# Editing a nanobody against a YwqK family antitoxin

The target is a YwqK family antitoxin from Flavobacteriaceae.

Target sequence: MKKIFLLITVILPLLSFSQNEKIKITYGAENENIPAIGDTIISNNPKSIKFQDGKNFIIEEYFENKKKSKSTVFPLDNLKFKTLTKYNENGKIILIASYNNGIVDGAFKKFYENGILMEEGEYKMMKKVGLWKYYDETGNLTKTEEN

Starting nanobody, numbered sequentially along the chain: EVQLVESGGGLVQPGGSLRLSCAASGFTFNVYYMYWVRQAPGKGLEWVATIVGSNGNTYYVDSVKGRFTISRDNAKKSLYLQMNSLRAEDTAVYYCARTDDEVFVVDNPAKYINYRGQGTLVTVSS

Modelled complex:
Amino acid sequence: MKKIFLLITVILPLLSFSQNEKIKITYGAENENIPAIGDTIISNNPKSIKFQDGKNFIIEEYFENKKKSKSTVFPLDNLKFKTLTKYNENGKIILIASYNNGIVDGAFKKFYENGILMEEGEYKMMKKVGLWKYYDETGNLTKTEEN
Amino acid sequence: EVQLVESGGGLVQPGGSLRLSCAASGFTFNVYYMYWVRQAPGKGLEWVATIVGSNGNTYYVDSVKGRFTISRDNAKKSLYLQMNSLRAEDTAVYYCARTDDEVFVVDNPAKYINYRGQGTLVTVSS
Repeated sequence: MKKIFLLITVILPLLSFSQNEKIKITYGAENENIPAIGDTIISNNPKSIKFQDGKNFIIEEYFENKKKSKSTVFPLDNLKFKTLTKYNENGKIILIASYNNGIVDGAFKKFYENGILMEEGEYKMMKKVGLWKYYDETGNLTKTEEN
Repeated sequence: EVQLVESGGGLVQPGGSLRLSCAASGFTFNVYYMYWVRQAPGKGLEWVATIVGSNGNTYYVDSVKGRFTISRDNAKKSLYLQMNSLRAEDTAVYYCARTDDEVFVVDNPAKYINYRGQGTLVTVSS
């Protein structure tokens, strides 16, 4: 008895090179198909959604437990810039980072797994600049450095 | 499994040129930032160059700007470093590298690199 053949969409075959690897955006969003306000592009394995709100183009990615794992925000008026927020599986923010032309540039915050701020400051072209602050796992300031 | 294999190192006189190659396998090469880093004898790991995705921007440590060119061929899953006007201070083991993250900080490359190959030795000597 012949089983019913399920037609797979063109998008799924395009990912056949390495379905087990995470796709990263290695440049800004200049070449993205940005949906209209109210529309959402959904991908699976891993789940992600793409949408815009009139000011920003937003990509949200999810863990298997359906909690948000990453949010990437591109200003619509400067698609070379992005702000990345990463989450752990308990929903705590563990990273907020800014990028220009694909490299870390701008405001930066890193957090412990319990959600307490670990370090903050600013990058310029992959180098720390200005005042940097470092905290222990209970939130006490332990070090500063001027760059 | 992620594999990076460097080649093209050797002995060269000051002012000479070498072209390093890196063969990548086990991952979707074209979507990852790729790096060249080096380790001089008795020194820590130093960032040399970054290339951001396919046809992306390139960035260099100041000491190699104008002399080195990073490039990639996504169809061949290969990363290259063209090194011209070589100097004695360029003597090092050179590594092709990848991160899992979009964060790379030039002041501490070892903290951010998740994968690198065995390295290829470049010796610049009279």

Every structure and effect on binding here is a computed prediction, plausible but never measured.

## 1. Y33W/V106I

The binder's Y33, in CDR1, rests against target T26 and G102 and hydrogen-bonds to the G102 backbone. V106, in CDR3, contacts target M126 and K127 and shares a backbone hydrogen bond with M126. Is Y33W/V106I likely to hurt the interaction?

Yes, it likely does, so the starting design remains the parent sequence. The variant cannot be placed reliably. Added bulk may be responsible, but neither edit can be singled out.

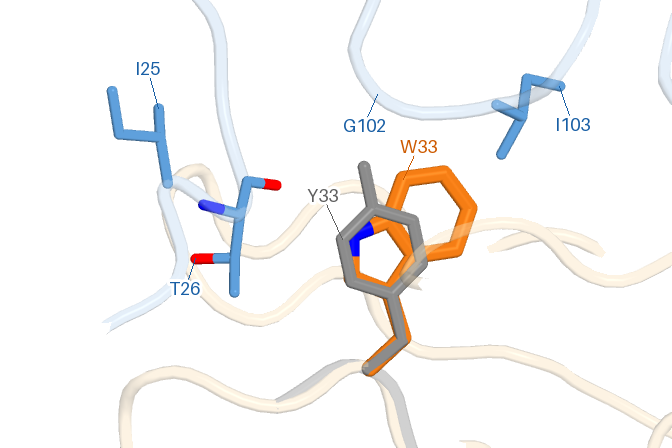
Y33W overlaid on the earlier pose, with the old side chain gray, the new one orange and target I25, T26, G102 and I103 blue. The close-ups each come from a single predicted structure, whose polar contacts are dashed; the discussion ignores those that don't recur across predictions.

## 2. G53P

G53, in CDR2, only grazes target T26. If the binder carried G53P, would binding get stronger?

Yes, it is predicted to strengthen, and this variant becomes the parent sequence. The pose shifts, though proline makes no lasting target contact. It may help by stiffening the loop.

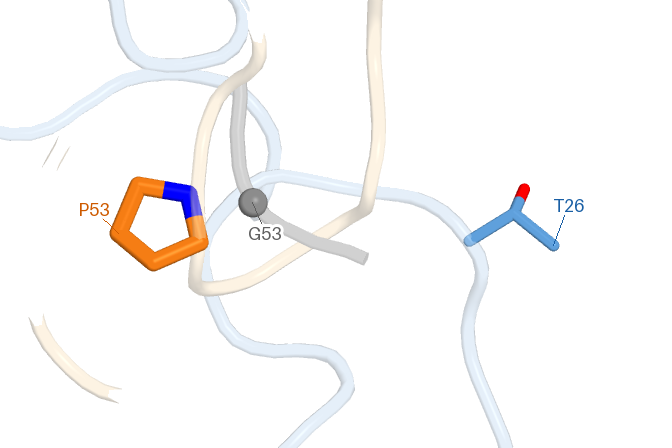
G53P beside target T26.

## 3. S54G/V106A

In CDR2, S54 makes a backbone hydrogen bond to target N31, while V106 still lies against target M126 and K127. Should we expect S54G/V106A to boost binding?

Yes, a boost is likely, and both edits carry forward. A106 keeps the backbone bond to target M126, and G54 brushes target Y27. In a shifted pose, binder V52 and N55 engage Y27, and binder Y33 reaches target I25. Smaller residues may allow better seating, though either edit could be responsible.

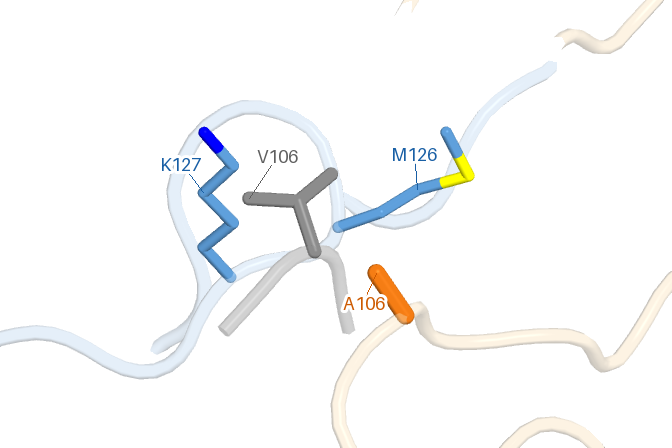
V106A with target M126 and K127.

## 4. Y33H

The binder's Y33 now sits against target I25 and G102, still bonded to the G102 backbone. Is Y33H likely to harm the interaction?

Yes, predicted binding weakens, so tyrosine stays. Histidine preserves the hydrogen bond but loses the packing, and binder D62 loses a salt bridge to target K127. Tyrosine's larger ring seems to matter alongside its hydroxyl.

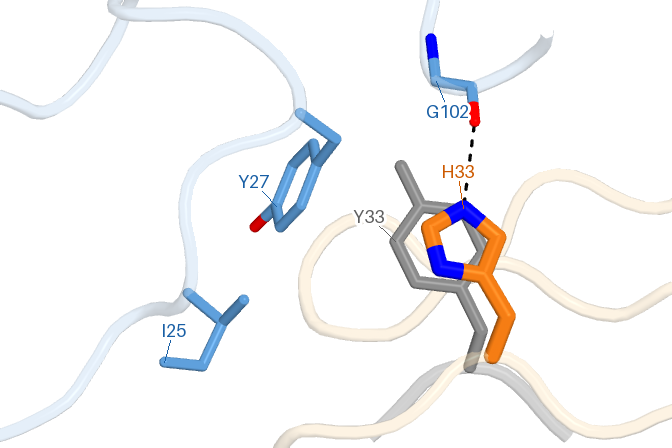
Y33H with target I25, Y27 and G102.

## 5. T50Q

T50, in CDR2, lightly contacts target M126. Would the binder hold more tightly with T50Q?

No, binding is predicted to weaken greatly, and the edit is dropped. No dependable pose emerges. A longer polar side chain may fit poorly beside the hydrophobic methionine.

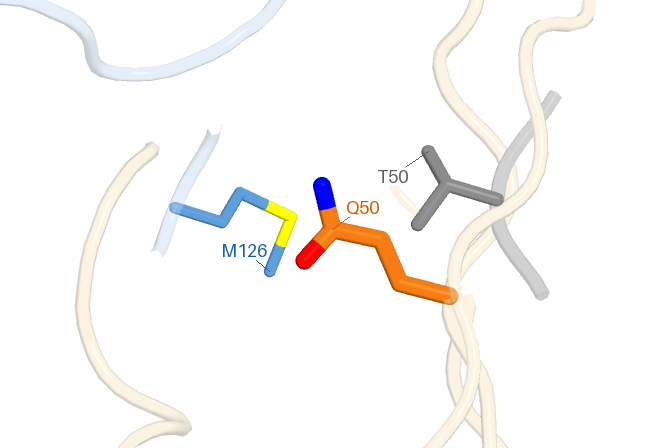
T50Q beside target M126.

## 6. P53N

The binder's P53 just reaches target Y27. Should we expect a boost from P53N?

No, expect a decline, so proline stays. Asparagine grazes Y27 too, but binder V52 loses its contact with that ring and Y33 loses its bond to target G102. This fits the idea that proline positions its neighbours.

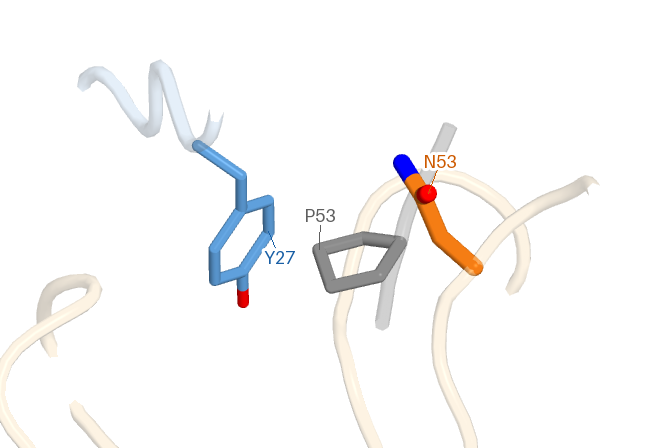
P53N beside target Y27.

## 7. Y33M/P53L

Binder Y33 engages target I25 and G102, while P53 skims target Y27. Is Y33M/P53L likely to hurt?

Yes, the predicted loss is large, and neither edit is kept. Leucine settles against Y27, but binder V52 and N55 lose their hold there. Methionine touches G102 without a hydroxyl to bond to it. Either disruption could contribute.

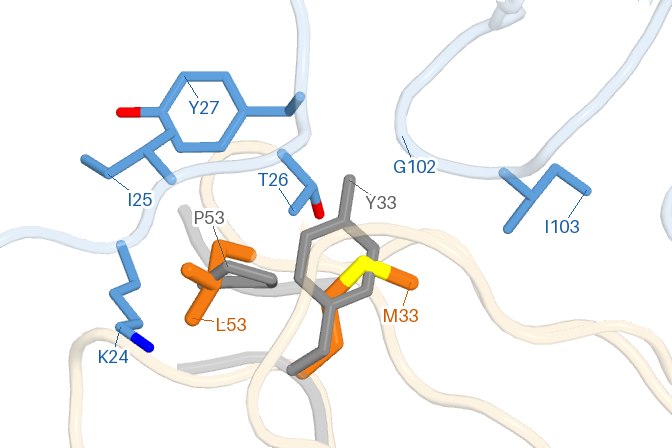
Y33M/P53L with target I25, T26, Y27 and G102.

## 8. P53W/K111Q

Binder P53 borders target Y27, and K111, in CDR3, sits near the similarly charged target K110. Would P53W/K111Q make binding stronger?

No, modelled binding is far weaker, and the parent sequence stands. The variant has no trustworthy pose. Any relief of charge repulsion may be outweighed by swapping proline for bulky tryptophan.

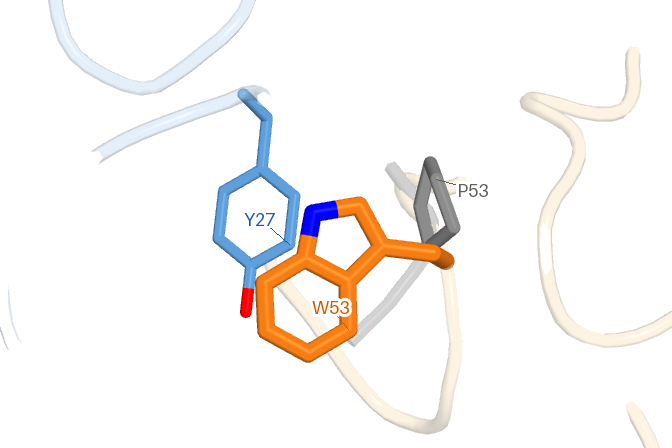
P53W overlaid on the earlier pose, beside target Y27.

## 9. V31D/V103Y

V31, in CDR1, brushes target I25, and V103, in CDR3, leans on target L95. Should we expect V31D/V103Y to improve binding?

No, expect a steep decline, and the pair is set aside. The binder's placement becomes uncertain. Both edits bring polar groups toward hydrophobic residues, and tyrosine adds bulk, but their effects cannot be separated.

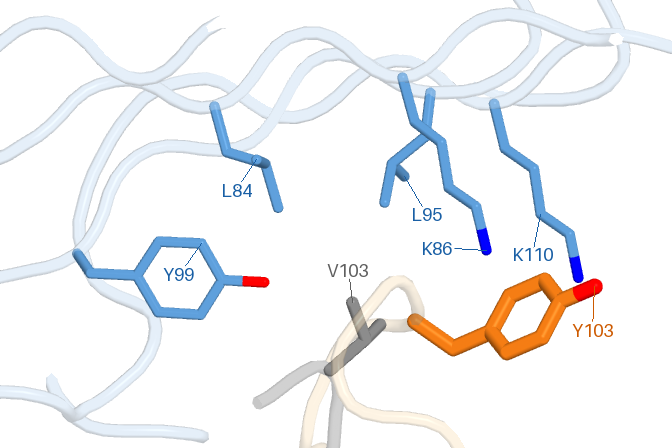
V103Y with target L84, K86, L95, Y99 and K110.

## 10. A106Y

Binder A106 pairs with target M126, backbone to backbone. Is A106Y likely to damage the interaction?

Yes, severe damage is predicted, so alanine stays. No convincing complex forms. The close approach of the backbones probably leaves little room for a ring.

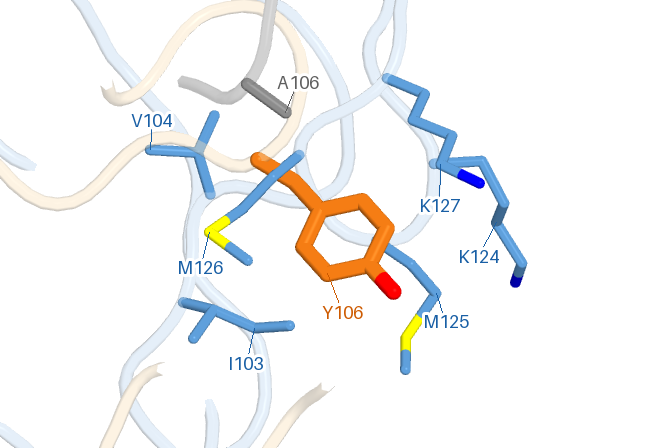
A106Y overlaid on the earlier pose, near target M125, M126 and K127.

## 11. V52W

V52, in CDR2, presses against target Y27. If the binder carried V52W, would it bind more strongly?

No, predicted binding falls sharply, and valine is retained. The pose is unresolved, but tryptophan plausibly overfills a space suited to a compact hydrophobic residue.

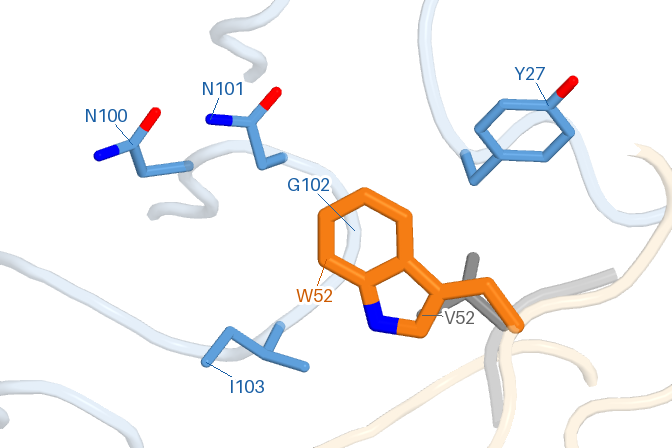
V52W overlaid on the earlier pose, near target Y27, N101 and G102.

## 12. N55F/D101Y

N55, in CDR2, lies against target Y27 and makes a backbone hydrogen bond to it. D101, in CDR3, forms a salt bridge with target K86. Should we expect a gain from N55F/D101Y?

No, expect a large drop, leaving the parent sequence unchanged. There is no reliable pose to inspect. Losing the charge pair could matter, as could accommodating either new ring.

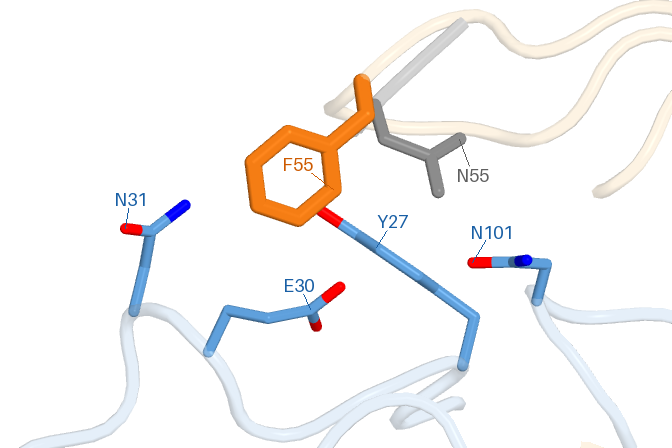
N55F overlaid on the earlier pose, near target Y27, E30, N31 and N101.

## 13. P53L/D101E

Binder P53 grazes target Y27, and D101 pairs with target K86. Is P53L/D101E likely to weaken the interaction?

Yes, by a wide predicted margin, so both edits are discarded. The pose shifts, E101 makes no salt bridge despite its charge, and binder V52 and N55 lose contacts with target Y27. The longer acid, the missing proline or both may misalign the loops.

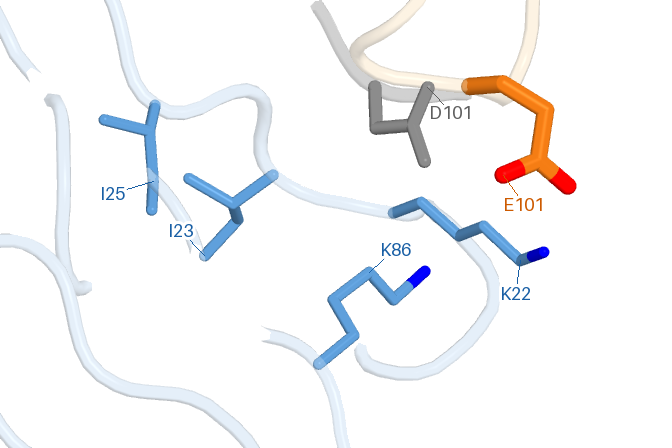
D101E with target K22, I23, I25 and K86.

## 14. V103L

Binder V103 rests on target L95. Would binding get stronger with V103L?

Yes, it is predicted to, and this variant becomes the parent sequence. Leucine lightly touches target L95, Y99, V104 and F108. Binder V52 also gains contact with target G102, and binder E102 with target K82. A little more hydrophobic reach seems to suit this patch.

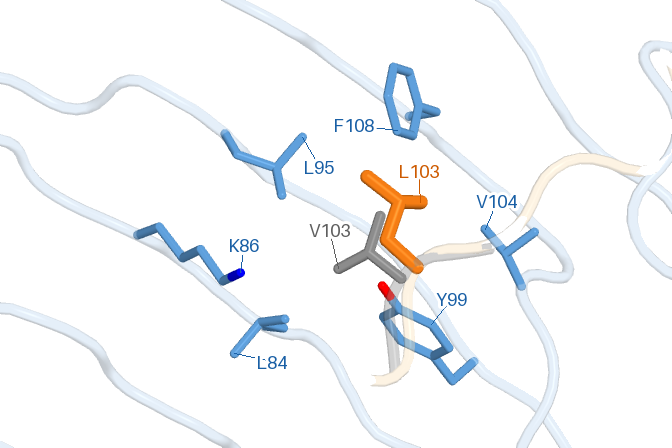
V103L with target L95, Y99, V104 and F108.

## 15. Y33S/E102L

Binder Y33 contacts target I25 and G102. E102, in CDR3, forms salt bridges with target K70 and K82 and lies along I25 and Y99. Should we expect Y33S/E102L to boost binding?

No, expect a major decline, and neither edit survives. The binder cannot be positioned with confidence. Serine lacks the ring and leucine the charge, so either could be costly.

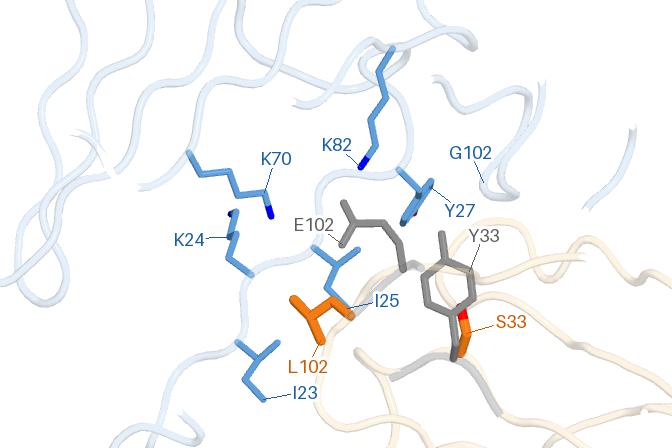
Y33S/E102L overlaid on the earlier pose, with target I25, K70, K82 and G102.

## 16. V31D/N108D

Binder V31 now skims target I23, while N108, in CDR3, has no consistent target partner. Is V31D/N108D likely to hurt the interaction?

No, it is actually predicted to help, and both edits are kept. D31 makes a backbone hydrogen bond to target Y27, while D108 still lacks a partner. Binder P53 closes onto Y27, and L103 onto target V104 and F108. Extra negative charge may suit this lysine-rich surface, though neither edit is isolated. V31D's presence here hints that V103Y was the trouble in variant 9.

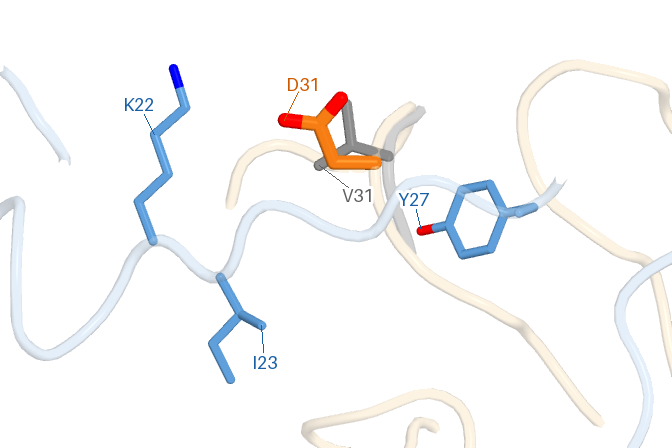
V31D with target K22, I23 and Y27.

## What this target wants

The best design carries V31D/G53P/S54G/V103L/V106A/N108D. It is predicted to bind far better than the start, with a confidently modelled interface.

Final sequence: EVQLVESGGGLVQPGGSLRLSCAASGFTFNDYYMYWVRQAPGKGLEWVATIVPGNGNTYYVDSVKGRFTISRDNAKKSLYLQMNSLRAEDTAVYYCARTDDELFVADDPAKYINYRGQGTLVTVSS

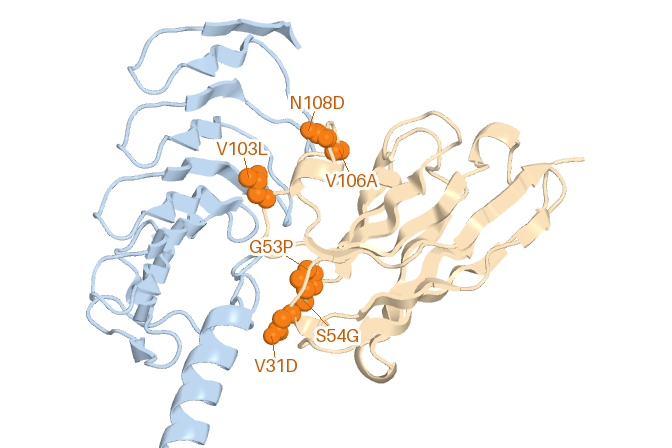
The final complex, with the target pale blue, the binder pale orange and side chains that differ from the start as orange spheres.

Around target Y27 and G102, the predictions favor a binder with tyrosine at 33 for packing and hydrogen bonding, compact valine at 52 and rigid proline at 53. In CDR3, they favor the acids D101 and E102 facing target K86, K70 and K82, and leucine at 103 against target V104 and F108. A small residue at 106 suits the backbone pairing with target M126, which binder W47 and Y59 also contact.

The predictions argue against large rings at binder positions 52 and 106, glutamine at 50, and replacing Y33 or P53. The acids at 101 and 102 also look best left alone, though they were only changed alongside other edits.